# An antibody Fv against a DUF3253 protein

The target was a DUF3253 domain-containing protein from Methylovirgula sp. 4M-Z18, possibly one domain of the full protein: MDDILIAMCADVGAEKTIDPIAAAKAAGEARGGDELAWRSLLTEVRQTAVGLARQGKLVIYRKGKPADPDDFRGVYRIGLPRSE

The starting binder was an antibody Fv with heavy and light variable domains: VH: QVQLTESGPGLVAPSQSLSITCTVSGFSLTSSMFHWVRQPPGKGLEWLVVIYMDGEKSYNSALKSRLSISKDNSKSQVFLKMNSLQTDDTAMYYCARQWPGSYWGQGTTLTVSS VL: DIELTQSPATLSVTPGDSVSLSCRASQSVYKVLHWYQQKSHESPRLLIKYATTLVSGIPSRFSGSGSGTDFTLSINSVETEDFGMYFCQQSLSSTTTFGGGTKLEIK

A model of the two together, with the target as the first chain:
């Protein structure tokens, strides 16, 4: 899961973010699941994104701004750390 | 202004241990991950270890048994230890911050010689 | 570990030439590959992040391309301050690695 999230974020570039649903769909396809397999992966995507954000490898974004990986709710996106 | 400054012993005898400090200014250690990288004279860069924002670590697999890394967030310091030094551990040792931005210290030279 | 092989080891050019430096990974690193410059007696400087993104403050004559296993750093019209060492780095895996470097020297 880690590699998939990092790779997808790198592919869209630092100025863009990915949707957790798109990440779950990509992971479901990579694991040979059917087109509905992604539904069971959403919790794993969130947990993986939180872990990578705690490490500083990725950033959780809410409303276009970085969010605290330990204290966020609702709709979120995932992206690369942006430049200073 | 972000700055990283390495300080170390300079000259160490074989079989002894290395202890190097990276002192960081201009930001909090909790906002970045930190690397140690070395460069033998006239050679390329060799990554040694990273300490992540949450304190988790990853090591160069060939050197893992001899390396340790730690940080003190209140002192803005990152520490590298390396045991059982040999002459081929002679190198420039850098600390580096990957994100946000890329910052490297000026490096500190370690010479391992009897 | 993911090995990075840089070629050529040395590239001798005249100022004004355009050049390309190669980095090949032993397995796919997607776009999670970065390029550094190191001039004599200096610390490395990040030029390109994530294969293609030019770092702020780096001259536009530098560009990066590639994904997967094959990557290229291009310098359009080399200037005298560009001579030095160039390294690629992958940070996809938890054990990040550097390539062996390419020396860019004056002919």
């Amino acid at each position: 899961m880690d590699d998939i999230l990092i790779a997808m974020c790198a592919d869209v570039g630092a100025e863009k973010t990915i949707d957790p649903i798109a990440a779950a769909k990509a992971a479901g396809e990579a694991r040979g699941g059917d087109e509905l397999a992604w539904r069971s992966l959403l919790t794993e995507v969130r947990q993986t994104a939180v872990g990578l954000a705690r490490q500083g490898k990725l950033v959780i974004y809410r409303k276009g701004k970085p969010a605290d990986p330990d204290d966020f709710r609702g709709v979120y996106r995932i992206g690369l750390p942006r430049s200073e | 202004q972000v700055q990283l400054t390495e300080s170390g012993p300079g000259l160490v005898a074989p079989s002894q241990s290395l202890s190097i400090t990276c002192t960081v200014s201009g930001f909090s250690l909790t906002s970045s991950m930190f690397h140690w990288v070395r460069q033998p004279p006239g050679k390329g860069l060799e990554w040694l270890v990273v300490i992540y924002m949450d304190g988790e670590k990853s090591y160069n697999s060939a050197l893992k048994s001899r390396l340790s890394i730690s940080k003190d967030n209140s002192k803005s310091q990152v520490f590298l230890k390396m045991n059982s030094l040999q002459t081929d551990d002679t190198a420039m040792y850098y600390c580096a911050r990957q994100w946000p931005g890329s910052y490297w210290g000026q490096g500190t030279t370690l010479t391992v010689s009897s | 570990d993911i090995e990075l092989t840089q070629s050529p080891a040395t590239l001798s050019v005249t100022p004004g030439d355009s050049v390309s430096l190669s980095c090949r990974a032993s397995q796919s690193v997607y776009k999670v590959l970065h390029w550094y410059q190191q001039k004599s007696h200096e610390s490395p400087r990040l030029l390109i992040k994530y294969a293609t993104t030019l770092v702020s403050g780096i001259p536009s004559r530098f560009s990066g391309s590639g994904s997967g296993t094959d990557f290229t750093l291009s310098i359009n019209s080399v200037e005298t301050e560009d001579f030095g060492m160039y390294f690629c780095q992958q940070s996809l895996s938890s054990t990040t690695t550097f390539g062996g470097g390419t020396k860019l020297e004056i002919k």

Residues are numbered sequentially along each chain, without an antibody numbering scheme. The structures and every effect on binding described here were computed by a predictive model, and none was measured at the bench.

The site had two main parts. One was the target's N-terminal helix, where D3, I6, A7 and A10 faced the light chain. Light L92 lay against D3 and I6, light V32 against I6, light Y30 against A7 and light K31 against A10, while light Y50 spanned A10 and the loop residue L80.

The other was the end of a later helix and the loop leaving it, target R54 to K57, which faced the heavy chain. Heavy M33 and Y52 met K57, and the backbones of heavy M53 and D54 hydrogen-bonded to those of Q55 and R54. Nearby, CDR-H3 reached the target's C-terminal tail, with heavy W99 on P81, heavy P100 on E84 and a salt bridge from heavy R97 to E84.

Each variant carried one replacement and was compared with the parent sequence, meaning the best design at that point.

## The N-terminal helix and target K57

Light L92I probably lowered predicted affinity. The leucine in CDR-L3 had rested against target D3 and I6, whereas the isoleucine variant could not be placed on the target with confidence. Isoleucine is just as hydrophobic but branches closer to the backbone, so any loss would more likely reflect shape than polarity.

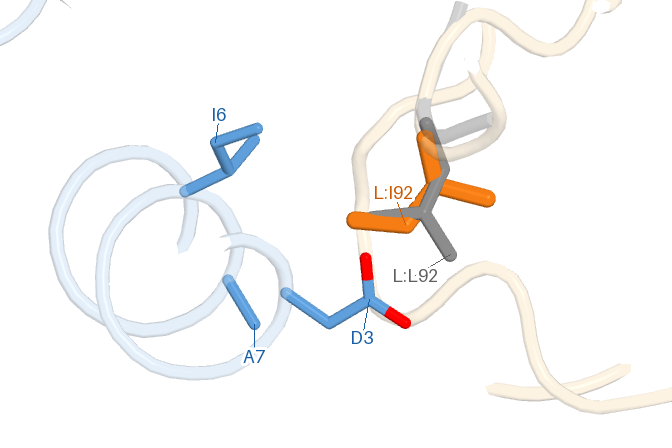
Light L92I beside target D3, I6 and A7, with the old side chain in gray, the new one in orange and target residues in blue. Only one of the repeated predictions is pictured each time, with dashes for its possible hydrogen bonds; a bond that most other predictions lack is treated as absent in the text.

With heavy M33N, predicted affinity fell sharply. The methionine in CDR-H1 had lain against target K57, and the variant gave no reliable binding geometry. A lysine has a long hydrocarbon stem beneath its charge, which a flexible, nonpolar methionine can cover. Asparagine was presumably too short and polar to do the same.

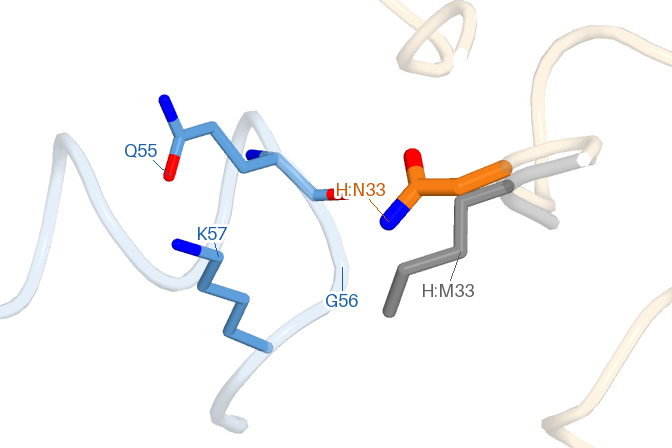
Heavy M33N near target Q55, G56 and K57, with the variant superimposed on the earlier design's pose.

Light Y30V underperformed badly in silico. The tyrosine in CDR-L1 had covered target A7, and with valine the model did not settle on a trustworthy complex. An alanine projects very little from its helix, so its partner has to supply the reach and most of the surface. A broad ring can do that, and valine probably could not.

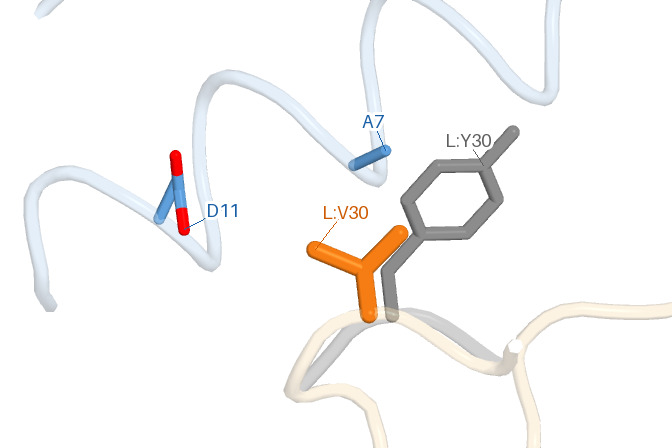
Light Y30V beside target A7 and D11.

The predicted effect of light L92F was negative. Leucine's contacts with target D3 and I6 again gave way to an uncertain pose. Phenylalanine kept the position nonpolar, but its larger, flat ring may have fitted the helix less well, suggesting that hydrophobicity alone was insufficient.

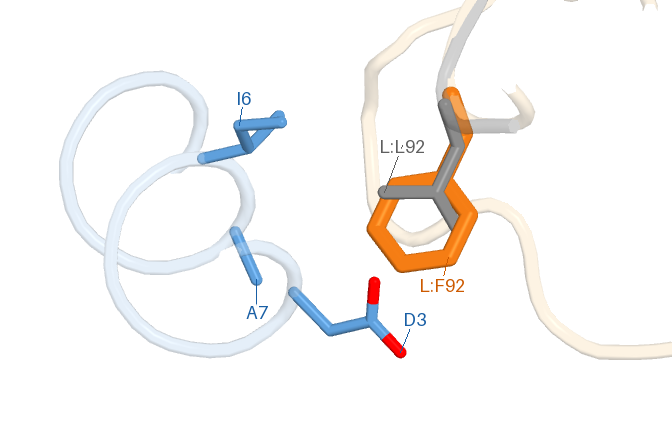
Light L92F beside target D3, I6 and A7.

## The heavy-chain loops and the CDR-L3 edge

Heavy D54N raised predicted affinity substantially, and this variant became the parent sequence. Both aspartate and asparagine made a backbone hydrogen bond to target R54 and lay against R54 and Q55, so the contacts did not explain the gain. One might have expected an acid to suit a neighboring arginine, but the aspartate had formed no salt bridge with it. A neutral amide of nearly the same shape may have been cheaper to shield from water.

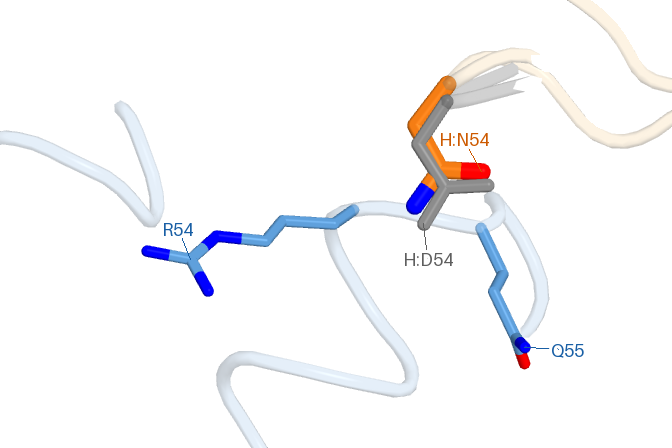
Heavy D54N beside target R54 and Q55.

For light L92H, predicted affinity was much lower than for the new parent. No dependable pose remained to show whether histidine could take over leucine's contacts with target D3 and I6. Its ring is both rigid and polar, plausibly a poor match for the hydrocarbon side chain of I6.

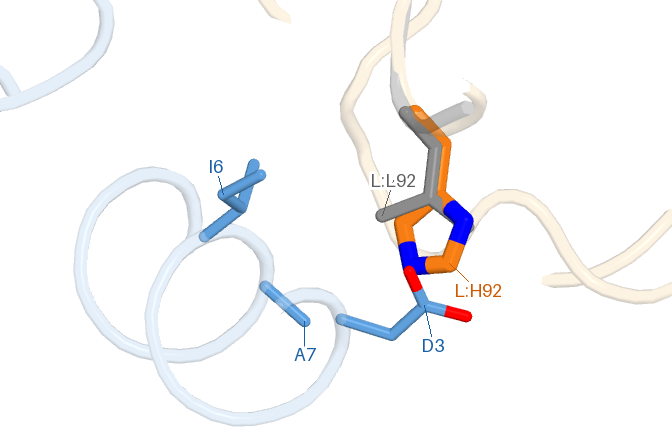
Light L92H near target D3, I6 and A7, with the variant overlaid on the earlier design's pose.

Heavy Q98G outperformed the parent in silico and was carried forward alongside heavy D54N. The glutamine in CDR-H3 had made no persistent contact with the target, and the glycine only grazed E84. So slight a contact seemed unlikely to account for the result. Removing the side chain may instead have relieved crowding or allowed the loop a more favorable backbone shape.

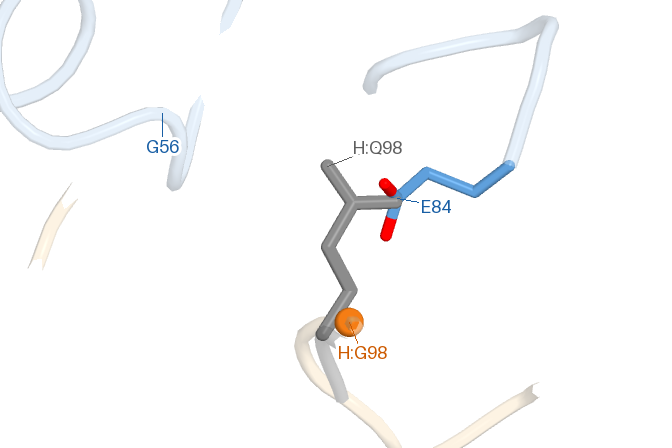
Heavy Q98G with target G56 and E84.

Heavy M53R left predicted affinity essentially unchanged, so the parent kept its methionine. Arginine preserved both the backbone hydrogen bond to target Q55 and the contacts with Q55 and G56. Its long, flexible stem could apparently stand in for methionine, with the added charge bringing no evident benefit.

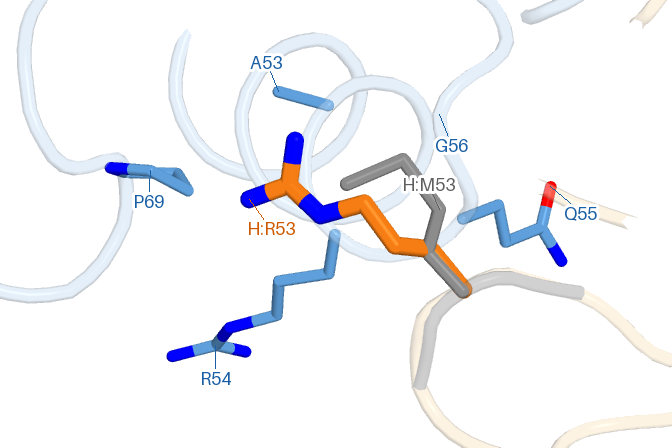
Heavy M53R beside target A53, R54, Q55, G56 and P69.

Predicted affinity fell with heavy P100N. The proline had touched target E84 in the starting design, but it had no consistent target contact in the current parent, and neither did the asparagine. The cause was therefore likely to be indirect. Proline restricts the backbone and may have helped hold CDR-H3 in shape, particularly with a glycine now two positions earlier.

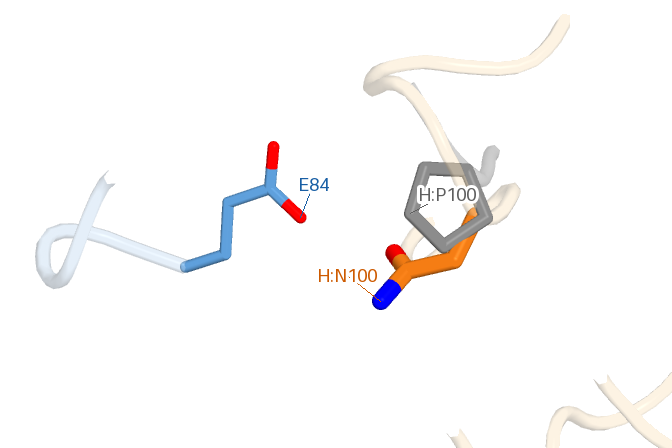
Heavy P100N with target E84.

## Along the helix at A7 and D3

The predicted effect of light Y30F was neutral, and tyrosine stayed in the parent sequence. Phenylalanine covered target A7 just as tyrosine had. Taken with the large loss for valine, this suggested that the aromatic ring did the useful work and the hydroxyl was dispensable.

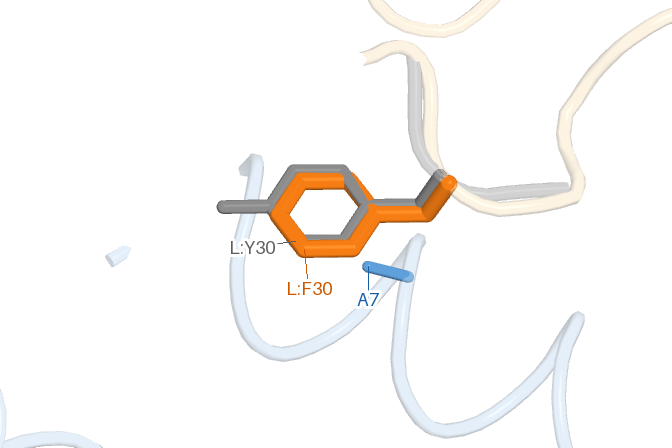
Light Y30F beside target A7.

Light L92Q had a strongly negative predicted effect. Glutamine made a hydrogen bond to the backbone of target D3, but it lost leucine's close packing against D3 and I6. A hydrogen bond at an interface often just replaces one to water, and here it seemed poor compensation for the nonpolar contact given up.

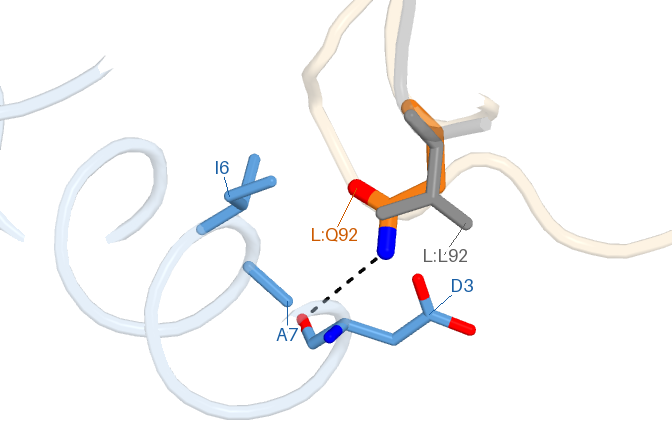
Light L92Q beside target D3, I6 and A7.

## CDR-H2 at target Q55 and G56

Heavy M53Y underperformed the parent by a wide margin in silico. Tyrosine still touched target Q55 and G56, but the backbone hydrogen bond to Q55 disappeared, as did the contact between heavy N54 and Q55. The bulky ring may have pushed CDR-H2 away from the close approach that backbone pairing requires. A side chain can thus disturb a bond in which it takes no direct part.

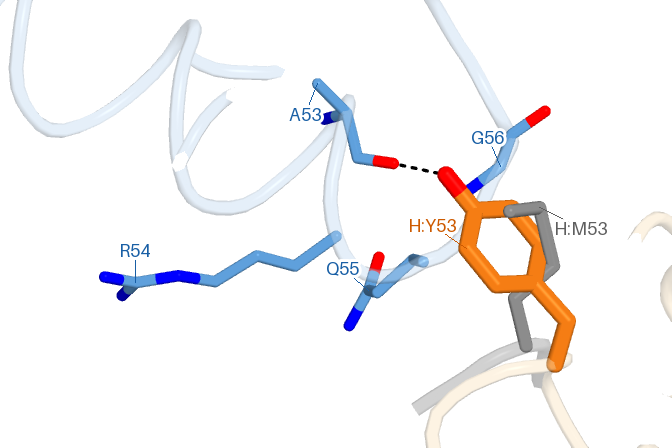
Heavy M53Y beside target A53, R54, Q55 and G56.

Heavy M53Q also gave lower predicted affinity, though the drop was smaller. Glutamine retained the backbone hydrogen bond and the contacts with target Q55 and G56, while heavy N54 again lost touch with Q55. Polarity alone could not be the reason, since arginine had been tolerated. Methionine and arginine both offer a longer nonpolar stretch than glutamine, whose amide may have sat too near the contact surface.

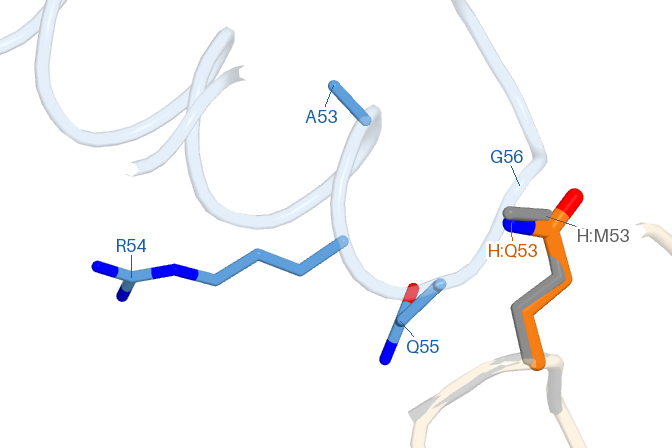
Heavy M53Q beside target A53, R54, Q55 and G56.

## The light chain from D3 to L80

Predicted affinity dropped steeply with light L92P. Proline made no lasting contact with the target, leaving behind leucine's hold on D3 and I6. Light Y30 picked up a contact with D3, and across the interface heavy N54 lost its contact with Q55, which hinted at a shift of the whole Fv. Proline lacks leucine's reach and may also have distorted CDR-L3.

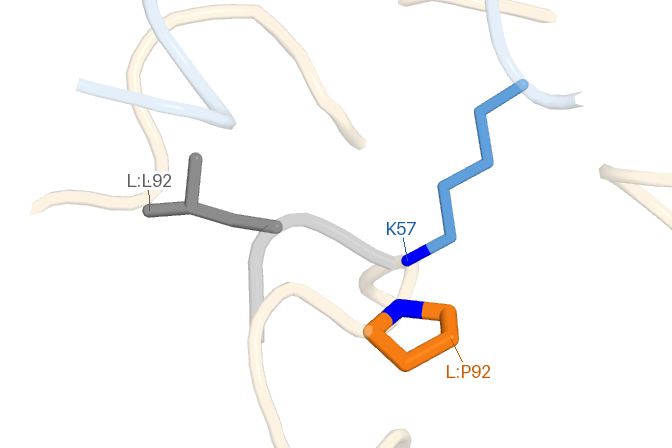
Light L92P with target K57, showing the old binder superimposed on the new pose.

Light Y50L underperformed in silico. The tyrosine in CDR-L2 had spanned target A10 and L80, and leucine only brushed them. Heavy W99 gained a contact with target I6, while heavy N54 lost the one with Q55. The smaller side chain probably could not bridge helix and loop as the ring had. Because the N54 contact vanished after such different replacements, it may have been a sensitive sign of small shifts more than a cause of the losses.

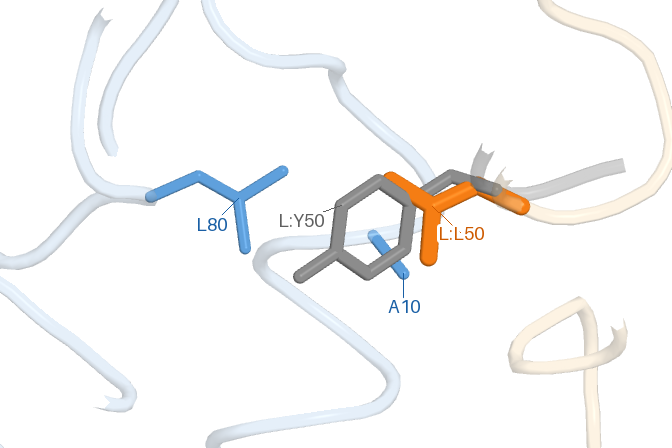
Light Y50L beside target A10 and L80.

## The assembled interface

The best design was heavy D54N + Q98G, with the light chain unchanged: VH: QVQLTESGPGLVAPSQSLSITCTVSGFSLTSSMFHWVRQPPGKGLEWLVVIYMNGEKSYNSALKSRLSISKDNSKSQVFLKMNSLQTDDTAMYYCARGWPGSYWGQGTTLTVSS VL: DIELTQSPATLSVTPGDSVSLSCRASQSVYKVLHWYQQKSHESPRLLIKYATTLVSGIPSRFSGSGSGTDFTLSINSVETEDFGMYFCQQSLSSTTTFGGGTKLEIK

Its predicted affinity was much higher than that of the starting Fv, and its interface was modelled with moderate confidence. Light Y30, V32, Y50 and L92 kept their original partners, and CDR-H2 kept both backbone hydrogen bonds. Target K57 was surrounded by heavy M33, Y52 and W99, with Y52 also hydrogen-bonding to it. Heavy E56 formed a hydrogen bond to target Q55. At target E84, a hydrogen bond from heavy S32 was present, while the original salt bridge from heavy R97 was no longer seen.

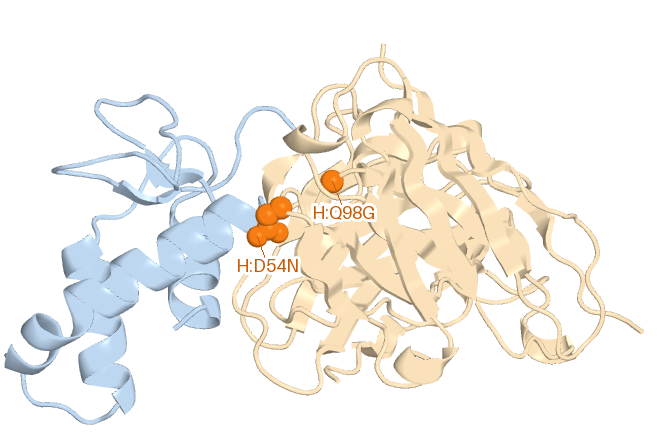
The whole final complex, with the target in pale blue, the binder in pale orange and the side chains that differ from the start as orange spheres.

## What the target wants from a binder

Along the N-terminal helix, the predictions favored well-fitted nonpolar surfaces. That meant an aromatic ring at light 30 over target A7, either tyrosine or phenylalanine, and tyrosine at light 50 across A10 and L80. Smaller aliphatic residues are best avoided at both. Light 92 favored leucine against D3 and I6: histidine, glutamine and proline carried large predicted penalties, phenylalanine a clear one and isoleucine a probable one.

At target R54 to K57, the predictions favored intact backbone pairing with CDR-H2. Heavy 53 suited the long, flexible methionine or arginine, with glutamine and especially tyrosine disfavored. Heavy 54 did much better with neutral asparagine than with aspartate, and heavy 33 with methionine against K57 than with a short, polar asparagine.

In CDR-H3, the predictions favored glycine at heavy 98 and proline at heavy 100, probably for their influence on loop shape, since neither made substantial contact with the target in the best design.